Successive mutations of a nanobody against a YCII-related domain-containing protein

The target was a YCII-related domain-containing protein from unclassified Austwickia, and the binder was a nanobody. Residues are numbered sequentially along each chain shown, not by an antibody scheme.

Target sequence: MPFYAVQYTYTDDAQALEAGRPAHRDYIRSFVEPGLLRASGPYPGADPDSALLIFKADSEKIVQDIIENDPFTRDHLIARHSIHEWRPLIGVFADELDD
Starting binder sequence: DVQLVESGGGLVQAGGSLRLSCAASGFTLSSFIMYWGRQAPGKGREWVSGIFPSSDSKAYASSVKGRFTISRDNAKNTLYLQMNNLKPEDTALYYCVKRPGGPRRERGPGGSKTYWGQGTQVTVSS

Structure prediction before any mutation:
């Protein structure tokens, strides 16, 4: 099951982001129990505001579906995103790699 | 009011099949990520399978892949789990789950919360 690194770049609408953050956090947190979300957090001090999300999923399509259904995406608060397959060869996730 | 009502559980011999249903009300099922979970006696909750609204993508736990199929009927607002080649280890209370998210108009009070059904018992005898 591959890992995927996702980066979000947010819009500059700070009031809308703050208003939508509880729904976004609940949405993203809900993937922890299924094992699909391995880590998520903002880049402190980044300009524009941005975040990293680490997924473990059977395909990039599943990751795309997660992003498309994010309340932040639905409310047009994500200016852009990227998805890259990621291999955590060194670190605490290394034991979860399928060779 | 969000409601999830599971049905179709029962007693079945190993190797048998069952089809579970989850009738949803108070929201448009096809607009949300939905999944099935289960809880065996004395064990924690286990995620079984999930289905995505926009692409109809499906995901399965490794323990059920190839044996279980998740699906939905949007006209009936109902989620299904077809369980084939059942094993005694599949004995559990099966429940459907509404994930947070979805369209903004569906995310009113409770749209940001996870909801669980009460569950339907599946017992697989050897």
């Amino acid at each position: 099951m591959p890992f995927y690194a996702v980066q979000y770049t947010y819009t500059d609408d700070a009031q809308a982001l703050e208003a939508g953050r509880p729904a976004h956090r609940d949405y993203i947190r809900s993937f922890v129990e299924p094992g699909l979300l391995r880590a998520s957090g903002p880049y402190p001090g980044a300009d524009p505001d941005s975040a990293l999300l680490i997924f473990k999923a059977d395909s990039e399509k599943i990751v795309q579906d997660i992003i498309e259904n994010d309340p932040f995406t639905r409310d047009h608060l994500i200016a852009r995103h990227s998805i890259h397959e990621w291999r955590p060869l060194i670190g605490v996730f290394a034991d979860e790699l399928d060779d | 009011d969000v409601q999830l009502v599971e049905s179709g559980g029962g007693l079945v011999q190993a190797g048998g099949s069952l089809r579970l249903s989850c009738a949803a009300s108070g929201f448009t099922l096809s607009s949300f990520i939905m999944y099935w979970g289960r809880q065996a006696p004395g064990k924690g909750r286990e995620w079984v399978s999930g289905i995505f609204p926009s692409s109809d993508s499906k995901a399965y736990a490794s323990s059920v892949k190839g044996r279980f199929t998740i699906s939905r009927d949007n006209a009936k607002n109902t989620l299904y789990l077809q369980m084939n080649n059942l094993k005694p280890e599949d004995t559990a209370l099966y429940y459907c789950v509404k994930r947070p998210g979805g369209p903004r108009r569906e995310r009113g009070p409770g749209g940001s919360k996870t909801y669980w059904g009460q569950g339907t018992q599946v017992t697989v005898s050897s």

The target's site was formed mainly by helical residues, with a loop contributing E33, P34 and L36. Y27, F31, I62 and I66 offered greasy surface, and D26, D65, E68 and D75 supplied negative charge, with K61 and R74 as positive exceptions. In the starting binder, I33 of CDR1 packed on Y27 and F31, and F52 of CDR2 lay against I62, D65 and I66. Nearby, S55 and S57 hydrogen-bonded to D65. In CDR3, R99 hydrogen-bonded to S30, P100 packed on D26, Y27 and S30, and R104 and R107 formed salt bridges with D75. Every structure and every change in binding described here was computed by a model that scored predicted interfaces; nothing was measured. Each round was compared with the baseline, the best design up to that point.

1. Now, when it came to P53W, binding to the target was predicted to get worse. P53 sat in CDR2 and packed on the target's N69. With tryptophan there, the model could not place the binder reliably, so no new contacts could be read. A plausible reason is bulk, since the large indole replaced a compact proline beside a polar residue. The starting design remained the baseline.

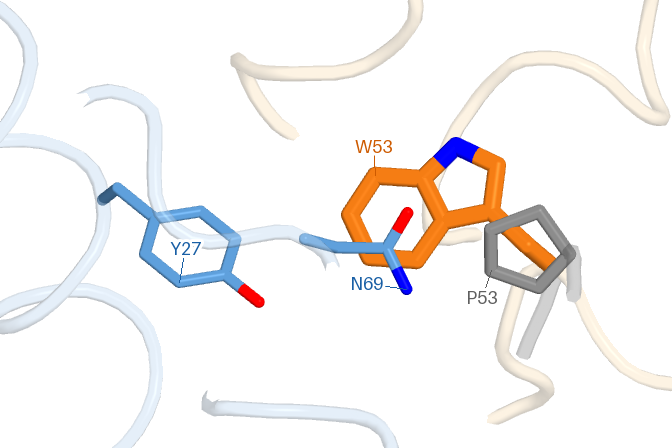
Close-up of P53W near target residues Y27 and N69, with the old side chain in gray, the new one in orange and the target in blue. These views use one predicted model apiece and draw its polar contacts as dashes; the text follows the consensus of the predictions, so the two can differ.

2. Per the model, the combination of I33A, R99W and P100R probably impaired recognition of the target. I33 had packed on Y27 and F31, R99 had hydrogen-bonded to S30 and its backbone, and P100 had packed on D26, Y27 and S30. The altered binder had no dependable placement. Alanine offered less greasy surface than isoleucine, which may have contributed, but the three mutations were not separated. None was kept.

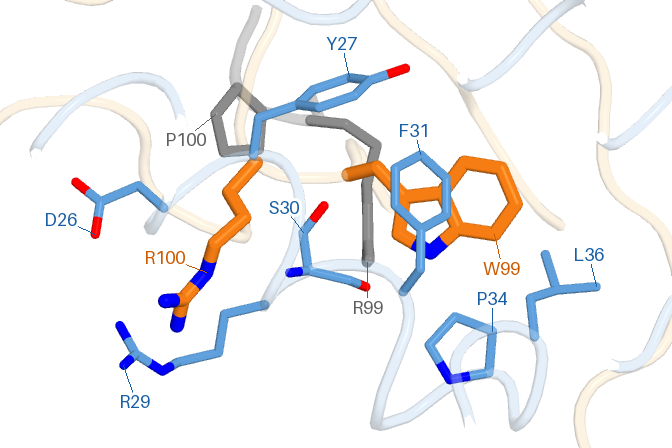
Close-up of R99W and P100R, with target residues D26, Y27, R29, S30, F31, P34, L36 drawn.

3. Introduce F52K and what the model returned was a decline in binding. F52, in CDR2, had packed on I62, D65 and I66, a largely greasy patch with an acid at its edge. The prediction for K52 was too uncertain to show what replaced those contacts. Lysine could in principle have attracted D65, but it lacks an aromatic ring and carries a charge that suits I62 and I66 poorly, which probably mattered more. F52 was retained.

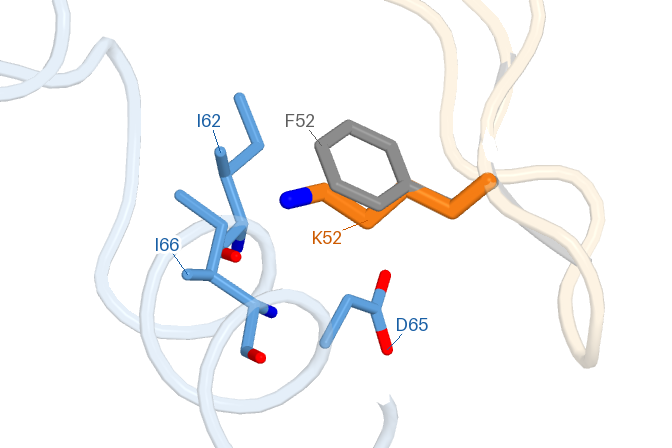
Close-up of F52K laid onto the earlier design's pose, with target residues I62, D65 and I66.

4. Following S55K, R99L and R104P, made together, predicted binding to the target was enhanced. S55 lost its hydrogen bond to D65, and K55 held no steady contact in its place. R99 gave up its bonds to S30, while L99 packed on F31. P104 kept only a glancing contact with D75, where R104 had formed a salt bridge. Elsewhere, I33 exchanged F31 for N69, and W47 reached L36. Leucine's greasy side chain suited F31, a likely contribution, though the gain could not be assigned to any one mutation. All three were carried into the new baseline.

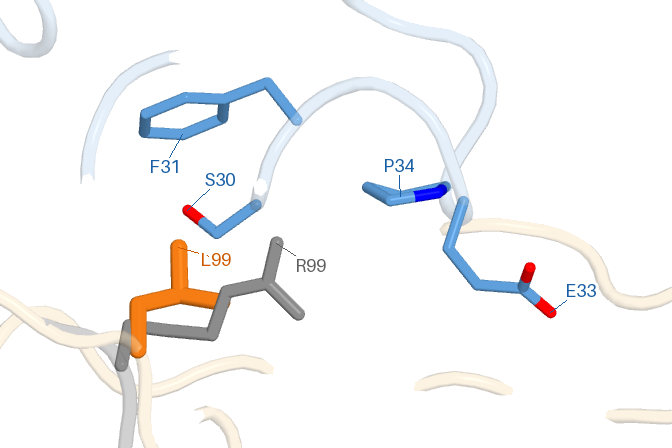
Close-up of R99L beside target residues S30, F31, E33 and P34.

5. It would seem that G101Y left predicted affinity for the target lower. G101, in CDR3, had only grazed Y27 and P71. The tyrosine could not be positioned with confidence, so its contacts were unknown. The large side chain may have been hard to accommodate where glycine had none. The baseline from round 4 stood.

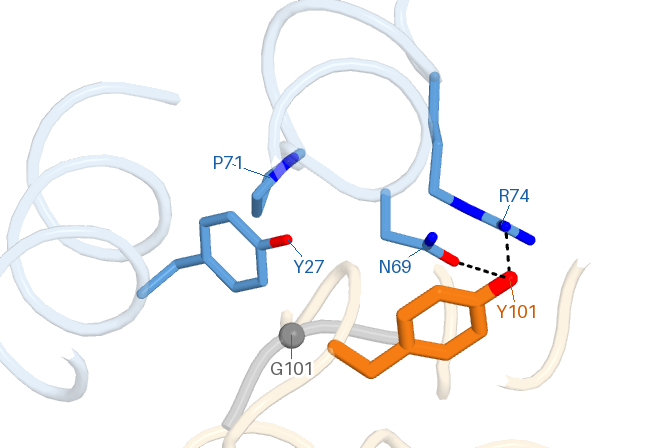
Close-up of G101Y, with target residues Y27, N69, P71 and R74.

6. Now, when it came to P103F, binding to the target was again predicted to get worse. P103, in CDR3, had touched R74 only lightly, whereas F103 packed on it. The contacts therefore did not explain the result: the one recorded change was a closer approach to the target. P103 was kept.

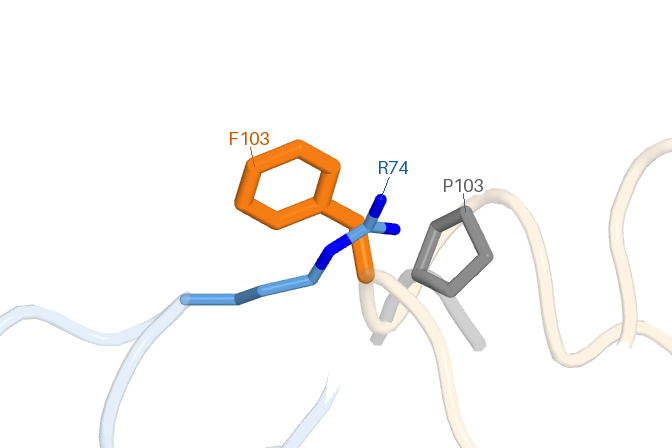
Close-up of P103F at target residue R74.

7. Per the model, F52I probably impaired recognition of the target, and by a large margin. In this baseline F52 packed on D65 and I66. Isoleucine remained greasy but was smaller and had no aromatic ring, and the model found no trustworthy arrangement for it. The loss of the ring's broad surface is the likeliest reason. F52 stayed.

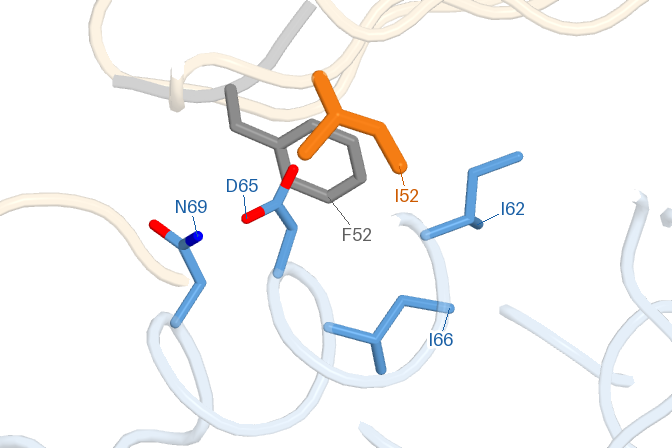
Close-up of F52I, with target residues I62, D65, I66 and N69.

8. Introduce F52Y and what the model gave was a decline in binding. The aromatic ring that had packed on D65 and I66 was preserved, with a hydroxyl added, yet the predicted placement was unreliable. The added polar group may have fitted poorly against the greasy part of this patch. Phenylalanine was retained once more.

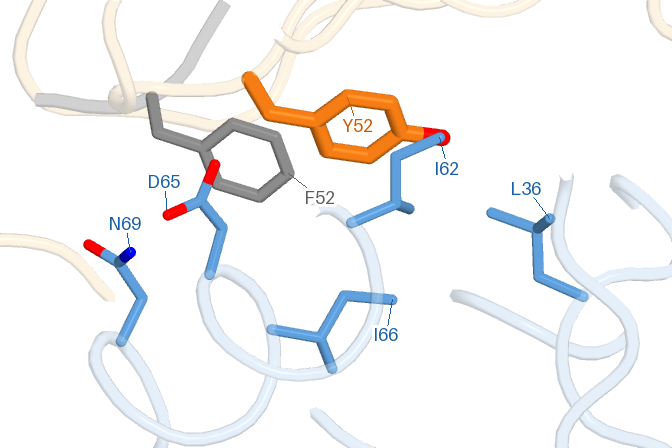
Close-up of F52Y, with target residues L36, I62, D65, I66 and N69.

9. Following S31D, S57T and P109Y, predicted binding to the target was reduced. S31, in CDR1, had brushed R74, and D31 made no steady contact despite its opposite charge. In CDR2, T57 preserved the hydrogen bond that S57 had made to D65. Position 109, in CDR3, had no steady contact before or after. These small differences did not explain the decline, and the mutations were not tested apart. All three were dropped.

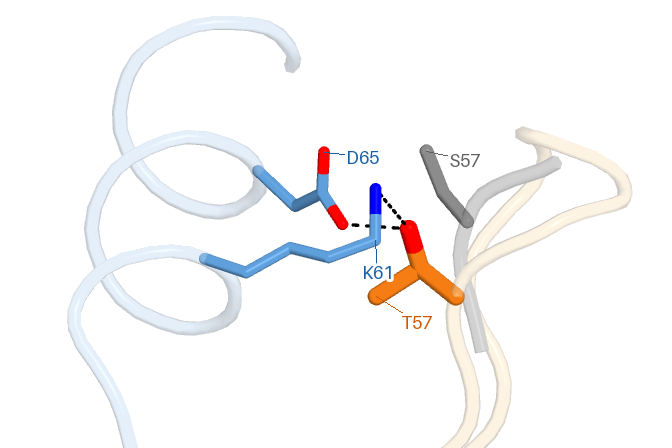
Close-up of S57T beside target residues K61 and D65.

10. It would seem that I33T left predicted affinity for the target higher. I33, in CDR1, had packed on Y27 and N69, and T33 only skimmed them. Other contacts formed nearby: F52 packed on N69, and the backbones of S54 and K58 hydrogen-bonded to N69 and K61. W47 and A59 lost contacts with P34 and I62 respectively. The smaller, more polar threonine may have let CDR2 settle closer. T33 joined the baseline alongside K55, L99 and P104.

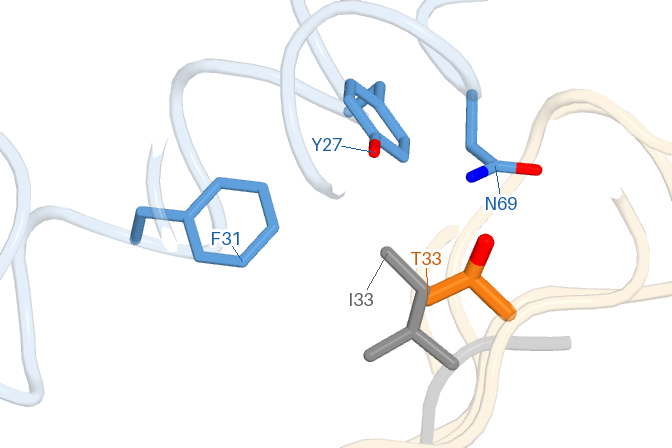
Close-up of I33T, with target residues Y27, F31 and N69.

11. Now, when it came to F52V, binding to the target was predicted to get far worse. F52 had been packing on D65 and N69, and no confident arrangement emerged with valine in its place. Valine is greasy but small and without a ring, so it probably could not cover the same surface. F52 was kept.

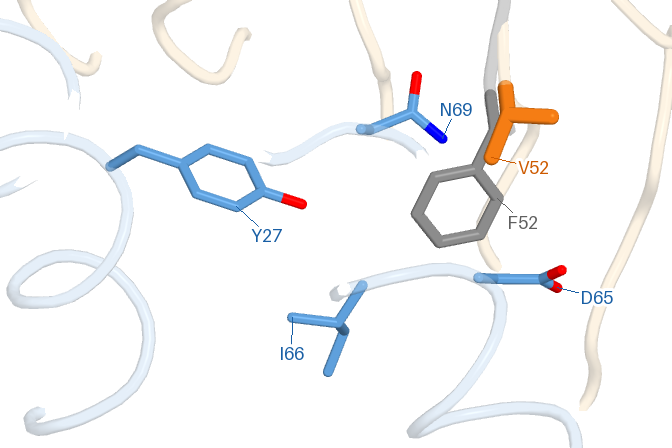
Close-up of F52V, with target residues Y27, D65, I66 and N69.

12. Per the model, T33F probably impaired recognition of the target. T33 had made light contact with Y27 and N69, while F33 packed on F31, D65, I66 and N69. The binder shifted in its predicted pose: W47 gained P34 but lost L36 and I62, and R45 lost E33. The ring's bulk may have forced that shift, so that more contact at position 33 came at a cost elsewhere. T33 remained.

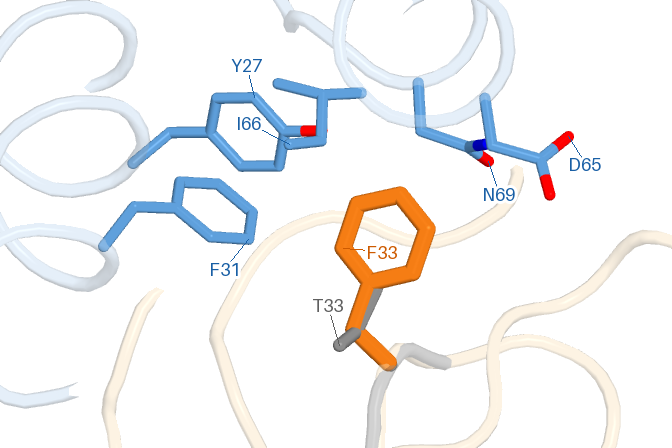
Close-up of T33F, with the old binder laid onto the new pose and target residues Y27, F31, D65, I66 and N69 drawn.

13. Introduce G101Y into this baseline and what the model gave was a large improvement in binding. The same mutation had been rejected in round 5, and the only difference between the two backgrounds was T33 in place of I33. G101 had grazed P71 and R74, and Y101 packed on R74. T33 now packed on Y27 and W47 on P34, while T114 lost its packing on S30. The aromatic ring probably suited the positively charged R74, but evidently only in the right context. Y101 was carried forward.

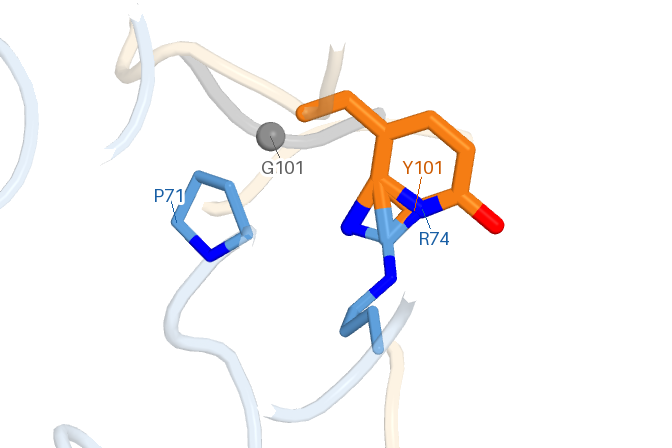
Close-up of G101Y, with target residues P71 and R74.

14. Following P100V, predicted binding to the target was reduced. P100, in CDR3, had packed on A23, D26 and Y27, and V100 kept the first two but lost Y27. T114 also lost its hydrogen bond to the backbone of D26, although Y35 gained packing on P34. The lost contact with Y27 was a probable factor. P100 was retained.

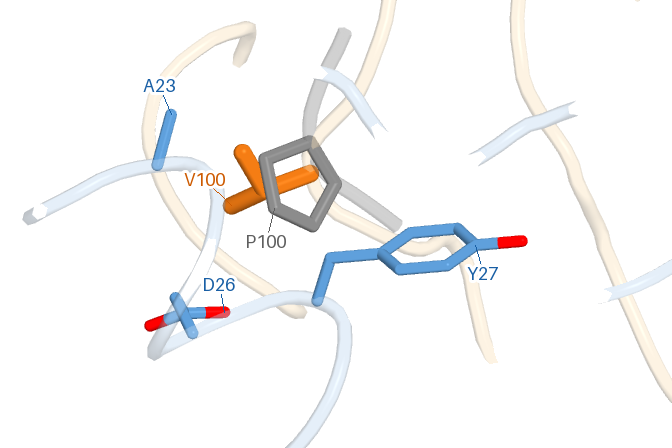
Close-up of P100V, with target residues A23, D26 and Y27.

15. It would seem that K55G left predicted affinity for the target far lower. By this stage K55 formed a salt bridge with E68, and glycine, having no side chain, could not replace it. T33 also lost its packing on Y27, and the backbones of S54 and K58 lost their hydrogen bonds to N69 and K61. Loss of the charge pairing was the likeliest cause. K55 stayed.

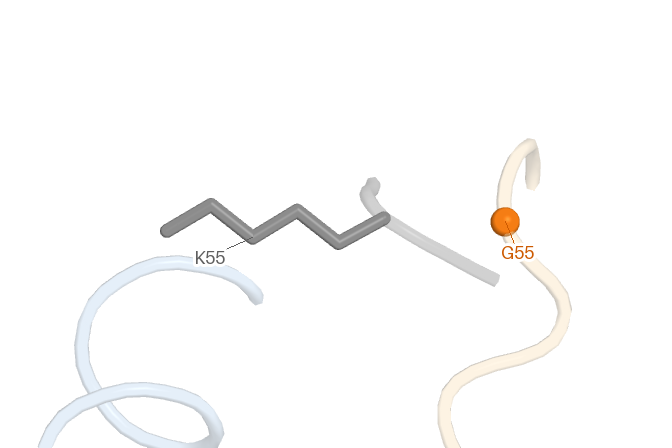
Close-up of K55G, with the old binder laid onto the new pose and no target residue close enough to be drawn.

16. Now, when it came to P53T, binding to the target was predicted to stay about where it was. P53 had only touched N69, while T53 hydrogen-bonded to N69 and R74. T33 and S54 also gained hydrogen bonds to N69, and K55 packed on E68, but T33 lost its packing on Y27. Gains and losses may have offset one another. P53 was left in place.

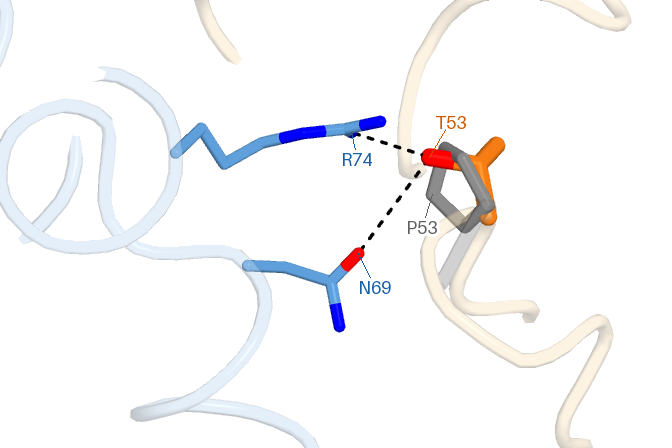
Close-up of P53T, with target residues N69 and R74.

17. Per the model, S57A, P100Y and Y101R together probably impaired recognition of the target severely. S57 had hydrogen-bonded to K61 and D65, P100 had packed on A23, D26 and Y27, and Y101 had packed on R74. No reliable placement survived. Alanine could not make the hydrogen bonds of S57, and R101 set like charge near R74; either may have contributed, but the shares could not be separated. The baseline was unchanged.

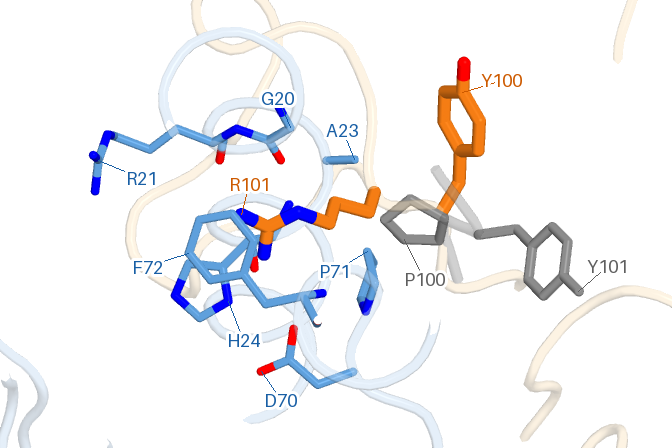
Close-up of P100Y and Y101R laid onto the earlier design's pose, with target residues G20, R21, A23, H24, D70, P71 and F72.

The best design overall was the one reached in round 13, carrying I33T, S55K, R99L, G101Y and R104P. Its binding was predicted to be far better than that of the starting design.

Final binder sequence: DVQLVESGGGLVQAGGSLRLSCAASGFTLSSFTMYWGRQAPGKGREWVSGIFPSKDSKAYASSVKGRFTISRDNAKNTLYLQMNNLKPEDTALYYCVKLPYGPPRERGPGGSKTYWGQGTQVTVSS

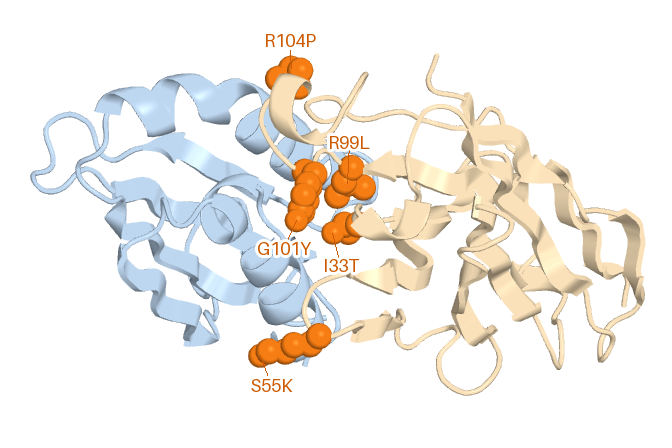
The whole final complex, with the target in pale blue, the binder in pale orange and the side chains that differ from the start as orange spheres.

For this target, the predictions favored a binder that set an aromatic, unadorned ring against D65, I66 and N69. F52 filled that role, and lysine, isoleucine, tyrosine and valine all fared worse there. Position 33 favored a small, modestly polar side chain: threonine improved on isoleucine, and phenylalanine lost ground. A positive charge at position 55 was favored opposite E68, since glycine there was strongly disfavored. Position 100 favored proline against A23, D26 and Y27; valine alone was worse, and the arginine and tyrosine results came only from combinations. Tyrosine at 101 suited R74, but only once T33 was present, which shows that a rejected mutation can merit another trial when its surroundings change.

Other lessons were less certain. Leucine at 99, lying against Y27, S30 and F31, and proline at 104 arrived together with K55, so their separate value is unknown. S57 hydrogen-bonded to K61 and D65 and is best preserved, although its replacements were tested only in combinations. At position 53, tryptophan was disfavored while threonine was tolerated. The predictions advised against bulk at 33 and 53, against replacing F52, and against judging a mutation by added contact alone, since F33 and F103 both touched more of the target and were still predicted to bind less well.